The target is a bacterial Fur family transcriptional regulator.

Target sequence: MKKMTIQEDLKEKGLKSTKHRMAILDILVKKDHPISAEQIFFEIQEMDVAINLSTVYRNLEVLVEKSMVTKLTLSGDNRSVYEYNRMVHRHYLICLGCKKILAIEHCPIKKYEQQIESETDYKIVGHKLDLYGYCPECREK

Starting antibody Fv, numbered sequentially along each chain: VH: QVQLVQSGAEVKKPGASVKVSCKASGYTFTDYNIHWVRQAPGQGLEWMGYIDPLFGLSKYNEKFKGKATMTSDTSASTAYMELSSLRSDDTAVYYCARPSPNGDDALAYWGQGTTVTVSS VL: DIVMTQSPSTLSASVGDRVTITCKASQSVDDNLAWYQQKPGKAPKLLISDATDLESGVPSRFSGSGSGTEFTLTISSLQPDDFATYFCQQDWITPFTFGQGTKLEIK

Folding the sequences together gives this model.
Amino acid sequence: MKKMTIQEDLKEKGLKSTKHRMAILDILVKKDHPISAEQIFFEIQEMDVAINLSTVYRNLEVLVEKSMVTKLTLSGDNRSVYEYNRMVHRHYLICLGCKKILAIEHCPIKKYEQQIESETDYKIVGHKLDLYGYCPECREK
Amino acid sequence: QVQLVQSGAEVKKPGASVKVSCKASGYTFTDYNIHWVRQAPGQGLEWMGYIDPLFGLSKYNEKFKGKATMTSDTSASTAYMELSSLRSDDTAVYYCARPSPNGDDALAYWGQGTTVTVSS
Amino acid sequence: DIVMTQSPSTLSASVGDRVTITCKASQSVDDNLAWYQQKPGKAPKLLISDATDLESGVPSRFSGSGSGTEFTLTISSLQPDDFATYFCQQDWITPFTFGQGTKLEIK
């Protein structure tokens, strides 16, 4: 069964289902792209839940440590974005002009990893690959 | 270490107002909400609301809307609660408190309390 | 508003006794339950957060249990310093209501 409730996933990771964690994860599960801690905070405020931004960061740190959430730090930006870990490979195309993020549907380097394992006798357990450029709107100026 | 130091006791007449201060130290003031809790003589604890000092946002227990106004001054690391149109049943000890970093909104740090007495 | 009901209102016990205090919520608060100790003329002191998590510096004879609507504070071996009033509080949704308190008296 691939689909677990947020509460079941928290329990599997040894985490309590606190109201703040549930609110953060409910927001992230519904997003199709990574978002910032500030965006999470403001969306929780619309839910009328008592929280402050420092608490959002503290919970995200724990959730990243337990691999429930993935953290992405954009090139040239001190702020991080976060997404729910769906246990599938995802790669992103990032516009350097407007910071728009577009998901890439397939992992482009799967075959290359197999080749490197064959050549080096290493076992590859992960990679990071995101692409940076200019969207159609930003590339014209 | 975290400390919350409140202003001193107040004696007021009905119809007056009072402003209680809560000066925070030992942490970054904007990192946590400041809650206000009252305790009438011989009674239990009653949550009044909080102020988010980072954004200046307040949340009130509906019972105290129009009675209490919660504000903060980030440059002074101080939270304030003003009570207006005081009545004798506003006589209580008023506490400021800050959440635990480990709990959601469990109140780990408390001021010493400010006694407000309303009498004619 | 979520109503928090403590029982008993008053509890008489002797040094060394095992005591339990119960807190019931009018609707589920999951694990969002805190326990406080208050002595006369003093601010409340947080003992337990998230139903079971013992706060730093709180003696291990204090423990919390429960989830949802029913919660228990247990003192395994009562000490003279433990005679006080105890409050539960839900921190699930605003207003963050307290129980009415349980006064723990020396027998």

Every structure and binding outcome described here came from computational prediction, and none was measured.

## Candidate 1: heavy-chain positions 30 and 104

The starting design served as the template for two heavy-chain substitutions, T to V at position 30 and D to N at position 104. T30 had only grazed target N52. D104, in CDR-H3, had rested against target T18, K19 and H20, with hydrogen bonds to H20 and the K19 backbone.

Predicted binding was reduced, and neither substitution was kept. The candidate could not be placed reliably on the target. Losing a negative charge beside target K19 and H20 may have mattered in this starting arrangement, but the two substitutions were not tested separately.

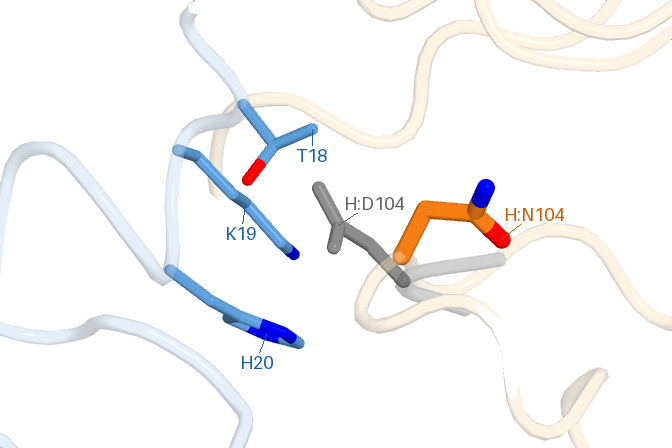
Heavy-chain D to N at position 104 beside target T18, K19 and H20, with the old side chain gray, the new one orange and the target residues blue. These views use one predicted model apiece and draw its polar contacts as dashes; only those that persist from model to model count as bonds in the text.

## Candidate 2: heavy-chain position 52

The substitution was D to I at position 52, in CDR-H2, where the aspartate had made only glancing contact with target F41, I51 and N52.

Predicted binding improved, and this candidate became the template. The isoleucine lay against target F41 and Q45, and the antibody shifted on the target. Heavy-chain D31 gained backbone-to-backbone hydrogen bonds with target L53 and S54, although it no longer packed against S54. Heavy-chain Y32 moved from target R58 to N52, and heavy-chain L54 left target L53. A nonpolar side chain probably suited the F41 ring better than a carboxylate did, and the new backbone pairing may also have helped.

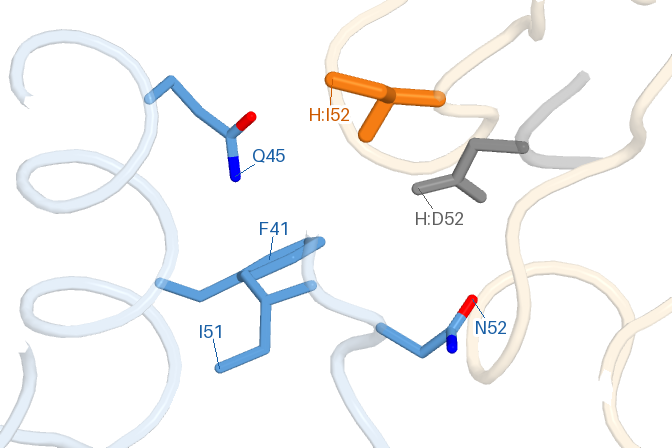
Heavy-chain D to I at position 52, with target F41, Q45, I51 and N52.

## Candidate 3: heavy-chain position 32

This candidate carried Y to Q at position 32, in CDR-H1. The tyrosine had lain against target N52 and S54.

Predicted binding was greatly reduced, so the template stood. No dependable model of the complex emerged. Glutamine can form hydrogen bonds, but it lacks the broad, rigid ring that may have steadied the loop against these small polar target residues.

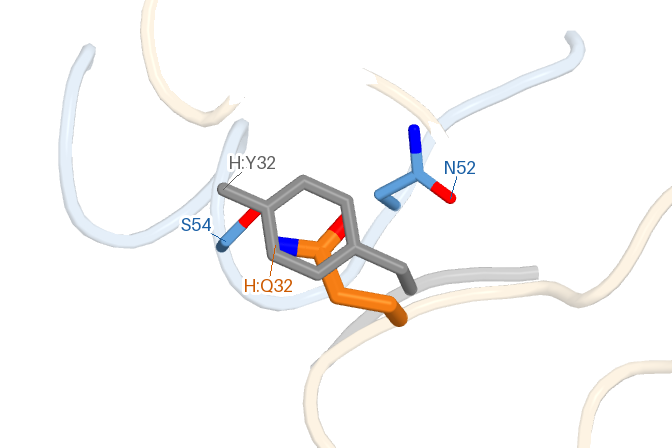
Heavy-chain Y to Q at position 32, with target N52 and S54.

## Candidate 4: heavy-chain position 32 and light-chain position 96

Heavy-chain Y to S at position 32 was paired with light-chain F to A at position 96. The tyrosine had touched target N52 and S54, while the phenylalanine, in CDR-L3, had covered target A50.

The pair sharply reduced predicted binding and was dropped. The antibody's placement was too uncertain to assign new contacts. Both substitutions replaced an aromatic ring with a small side chain, so lost packing at either site, or both, was a plausible cause.

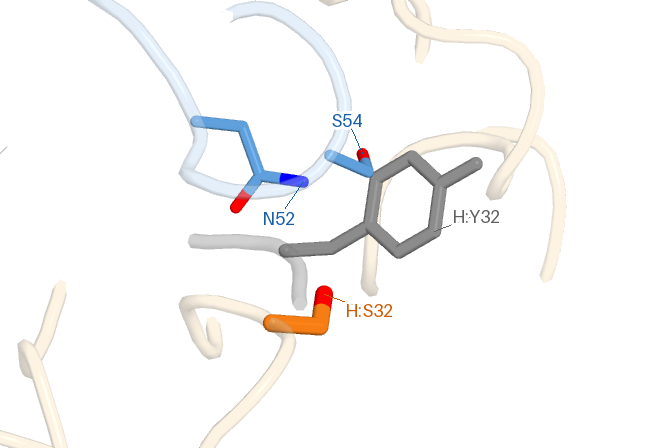
Heavy-chain Y to S at position 32, with target N52 and S54.

## Candidate 5: heavy-chain positions 31 and 54

The heavy chain received D to L at position 31 and L to F at position 54. D31 had paired through its backbone with the backbone of target L53 and S54, and L54 had touched target F41.

Predicted binding was greatly improved, and both substitutions entered the template. L31 kept the backbone pairing, added a hydrogen bond from its backbone to target S54, and settled against target L53, S54 and Y57. Heavy-chain F54 retained target F41 and also reached E38 and L53. The two residues appeared to cover more of the hydrophobic surface formed by target F41, L53 and Y57, though this candidate alone could not apportion the gain.

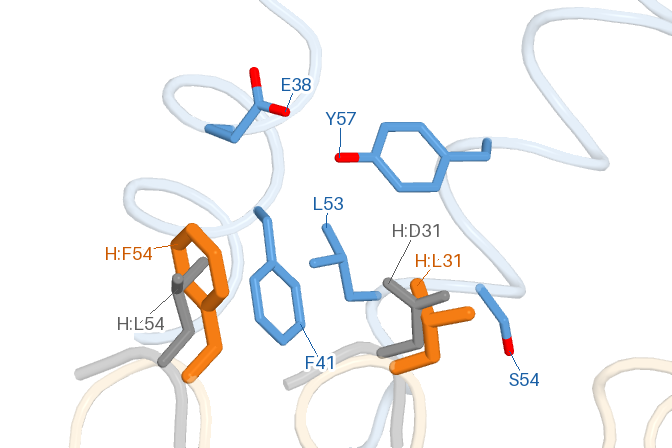
Heavy-chain D to L at position 31 and L to F at position 54, with target E38, F41, L53, S54 and Y57.

## Candidate 6: heavy-chain position 33

Next came N to T at position 33, in CDR-H1. The asparagine side chain had hydrogen-bonded to the backbone of target I51, and its own backbone had bonded to target N52.

A large reduction in predicted binding followed, and N33 was retained. No reliable binding geometry was found. Threonine is also polar, but it is shorter and branches near the backbone, so it probably could not reproduce the bond to the target loop.

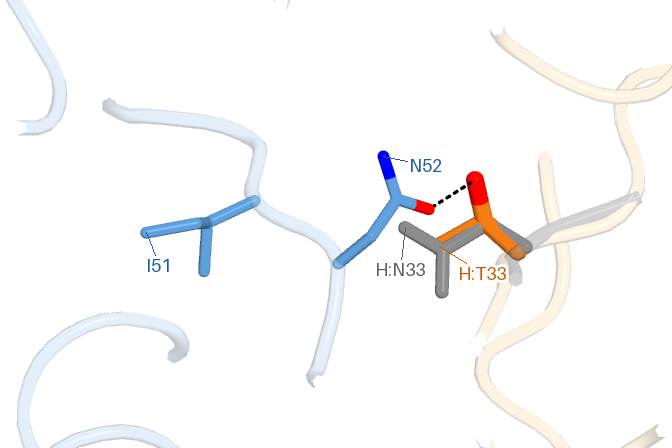
Heavy-chain N to T at position 33, with target I51 and N52.

## Candidate 7: heavy-chain position 31

The single substitution was L to S at position 31. Besides making backbone hydrogen bonds, the leucine had nestled against target L53, S54 and Y57.

This reduced predicted binding, and leucine stayed in the template. Serine preserved the backbone hydrogen bonds but lost the side-chain packing. The comparison suggested that leucine's nonpolar bulk contributed something beyond the backbone pairing.

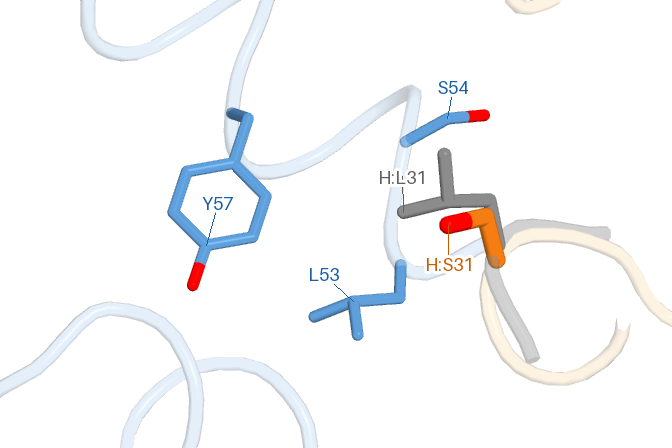
Heavy-chain L to S at position 31, with target L53, S54 and Y57.

## Candidate 8: heavy-chain positions 31 and 55

This candidate combined L to F at position 31 with F to Y at position 55. L31 had contacted target L53, S54 and Y57, while F55 had leaned on F41, F42 and Q45 in a target helix.

Predicted binding was reduced, leaving the template as it was. F31 made the same contacts as leucine. Y55 kept target F41 and F42 and hydrogen-bonded to the E38 backbone, but lost Q45, which heavy-chain I52 picked up. These contacts did not clearly explain the result. A poorer fit of the ring at position 31, or the cost of burying a hydroxyl at position 55, could have been responsible.

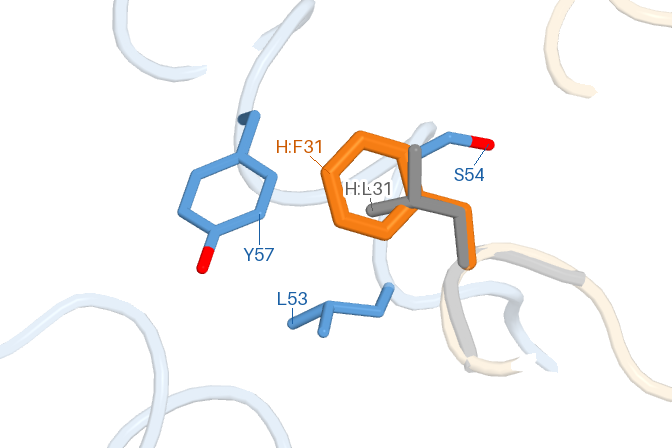
Heavy-chain L to F at position 31, with target L53, S54 and Y57.

## Candidate 9: heavy-chain position 32

Here the substitution was Y to H at position 32, replacing the ring that had rested on target N52 and S54.

With histidine, predicted binding was reduced, and the substitution was set aside. H32 formed a hydrogen bond to target S54 but lost the tyrosine's packing. The new bond apparently did not compensate for the surface that the larger ring had covered.

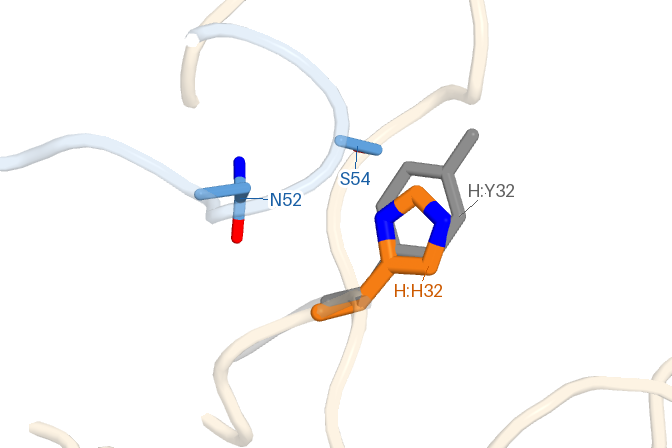
Heavy-chain Y to H at position 32, with target N52 and S54.

## Candidate 10: heavy-chain positions 32 and 52

Y to P at position 32 was made together with I to Y at position 52. In the template, heavy-chain Y32 had touched target N52 and S54, and heavy-chain I52 had touched target F41.

Predicted binding was severely reduced, and neither substitution went forward. The complex could not be modelled with confidence. Proline removed the aromatic ring and may have distorted CDR-H1 beside its backbone pairing, while tyrosine may have been too bulky at position 52. Their effects could not be separated.

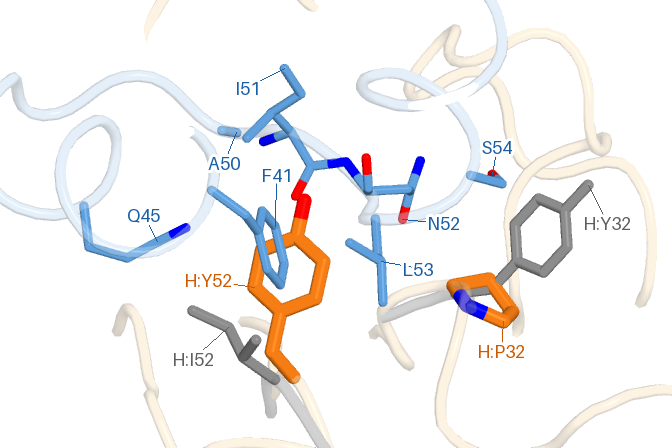
Heavy-chain I to Y at position 52 and Y to P at position 32, laid onto the template's pose, with target F41, Q45, A50, I51, N52, L53 and S54.

## Candidate 11: heavy-chain positions 58 and 107

The substitutions were S to A at position 58, in CDR-H2, and L to F at position 107, in CDR-H3. Neither original residue had made consistent contact with the target.

Together they improved predicted binding, and the candidate became the template. Neither new residue engaged the target consistently either, but heavy-chain L57 now lay against target Q45. An indirect effect on loop shape or internal packing was plausible, although the contacts did not reveal which substitution mattered.

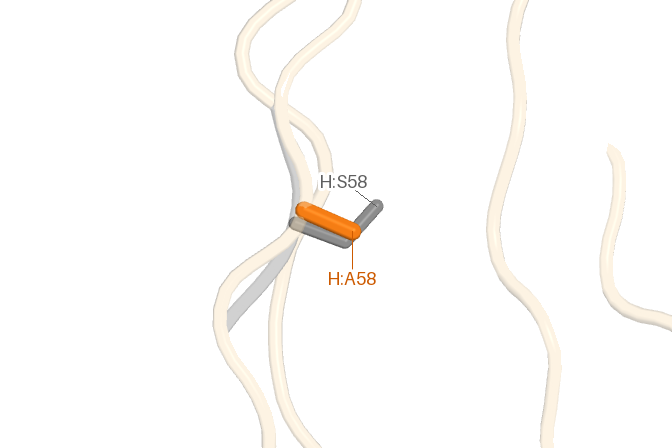
Heavy-chain S to A at position 58, with no target residue near enough to be drawn.

## Candidate 12: heavy-chain positions 50 and 101

This candidate had Y to W at position 50 and P to V at position 101. Heavy-chain Y50 had sat against target A50, and the backbone of P101 had hydrogen-bonded to target R58.

The result was reduced predicted binding, so the template was kept. W50 still touched target A50 but gained no further partner. V101 merely brushed target R58, and heavy-chain L57 lost target Q45. Proline may have held CDR-H3 in a shape suited to the R58 bond, or the larger tryptophan may have disturbed CDR-H2.

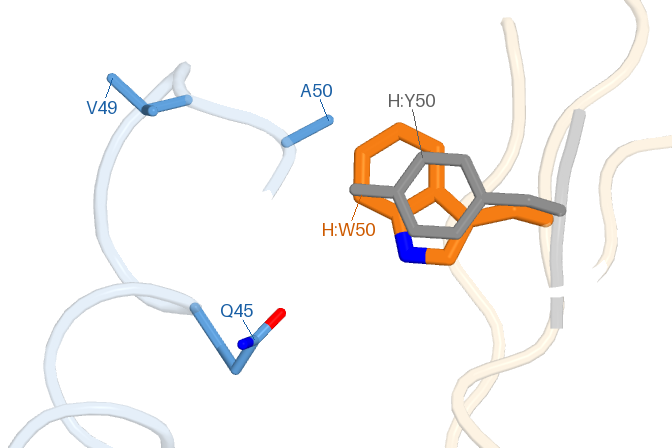
Heavy-chain Y to W at position 50, with target Q45, V49 and A50.

## Candidate 13: heavy-chain positions 31 and 59

L to H at position 31 was combined with K to S at position 59. L31 had fitted against target L53, S54 and Y57, and K59 had hydrogen-bonded to the backbone of target Q45.

Predicted binding was reduced by a wide margin, and both substitutions were discarded. H31 kept the backbone hydrogen bonds and the contact with target Y57 but no longer packed against L53 or S54. S59 made no lasting contact, and heavy-chain L57 also lost target Q45. Heavy-chain D104 gained a hydrogen bond to target T55 and a salt bridge with R58, which apparently did not offset the combined losses.

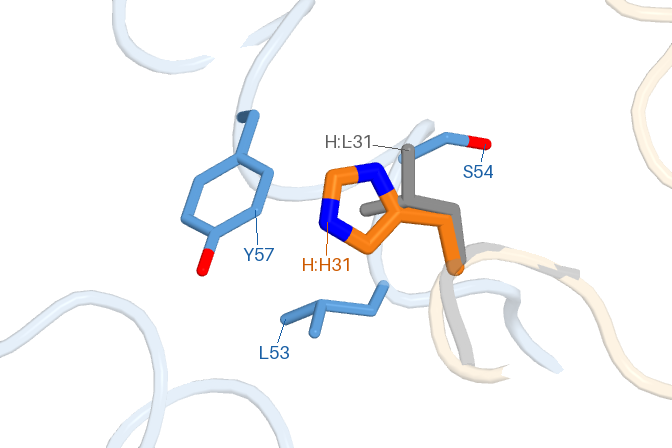
Heavy-chain L to H at position 31, with target L53, S54 and Y57.

## Candidate 14: heavy-chain position 104

The substitution was D to S at position 104. In this template, the aspartate had only skimmed target H20 and N52.

Predicted binding was essentially unchanged, and the template kept D104. Serine had no stable target contact, while neighbouring heavy-chain D105 gained a hydrogen bond to target H20. Position 104 seemed to contribute little by this stage. Candidate 1 had altered it when it was more closely engaged, and alongside another substitution, which could account for the different outcomes.

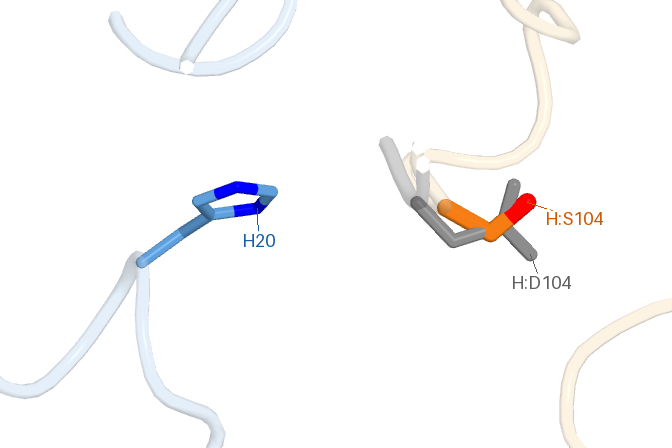
Heavy-chain D to S at position 104, with target H20.

## Candidate 15: heavy-chain positions 32 and 105

Y to D at position 32 accompanied D to A at position 105. Y32 had lain on target N52 and S54, and D105 had formed a salt bridge with target K19.

Predicted binding was reduced, and the pair was not adopted. D32 touched target N52 and hydrogen-bonded to S54, whereas A105 had no persistent partner. Heavy-chain N33 and D104 gained hydrogen bonds to target N52, and D104 also met target I51. However, heavy-chain L31 lost its packing against target S54, as did heavy-chain P99 against target N52. Removing the ring, the salt bridge or both probably outweighed the new contacts.

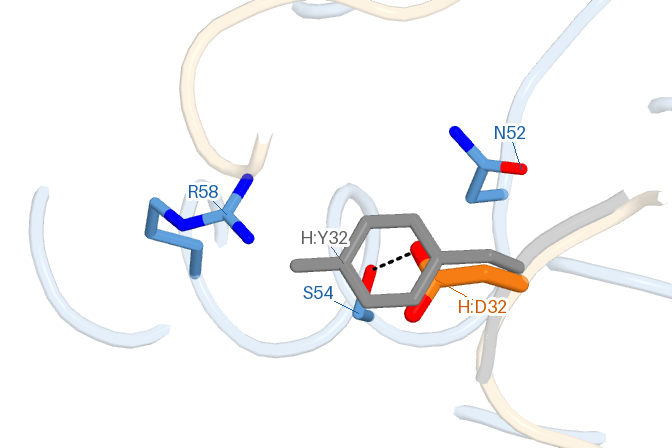
Heavy-chain Y to D at position 32, with target N52, S54 and R58.

## The final design

Candidate 11 was the best overall, with a confidently modelled interface and greatly improved predicted binding over the start. Its substitutions were all in the heavy chain: D to L at position 31, D to I at position 52, L to F at position 54, S to A at position 58 and L to F at position 107.

Final sequence: VH: QVQLVQSGAEVKKPGASVKVSCKASGYTFTLYNIHWVRQAPGQGLEWMGYIIPFFGLAKYNEKFKGKATMTSDTSASTAYMELSSLRSDDTAVYYCARPSPNGDDAFAYWGQGTTVTVSS VL: DIVMTQSPSTLSASVGDRVTITCKASQSVDDNLAWYQQKPGKAPKLLISDATDLESGVPSRFSGSGSGTEFTLTISSLQPDDFATYFCQQDWITPFTFGQGTKLEIK

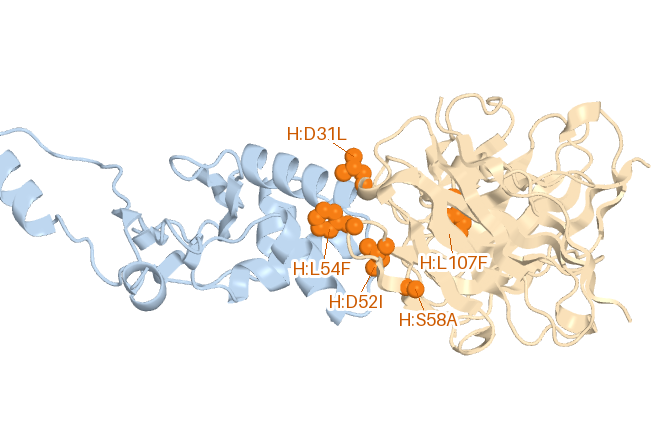
The whole final complex, with the target pale blue, the binder pale orange and the side chains that differ from the start shown as orange spheres.

## What the predictions favored

The predictions favored nonpolar coverage of target F41, F42, L53 and Y57, supplied by aliphatic heavy-chain L31 and I52 and aromatic F54 and F55. Beside this patch, CDR-H1 followed target I51 to S54, using the backbone at position 31, the ring of Y32 and the amide of N33. Heavy-chain A58 and F107 were favored as a pair, probably for indirect reasons.

Around that core, heavy-chain Y50 and light-chain F96 covered target A50, and light-chain W92 lay against target K19. Acidic heavy-chain D105 and light-chain D31 met target K19 and K16, respectively. Heavy-chain K59 bonded to the backbone of target Q45, and the backbone of heavy-chain P101 bonded to target R58. None of these residues was substituted alone, so their individual importance remained uncertain. Heavy-chain position 104 tolerated serine in the final template.

The predictions argued against replacing heavy-chain Y32, shortening N33 to threonine, or placing a polar side chain at heavy-chain position 31. Larger aromatics at heavy-chain positions 31, 50, 52 and 55 also accompanied reduced predicted binding, though only in paired substitutions. Candidates that gained hydrogen bonds while giving up nonpolar or aromatic packing in the established interface were repeatedly disfavored.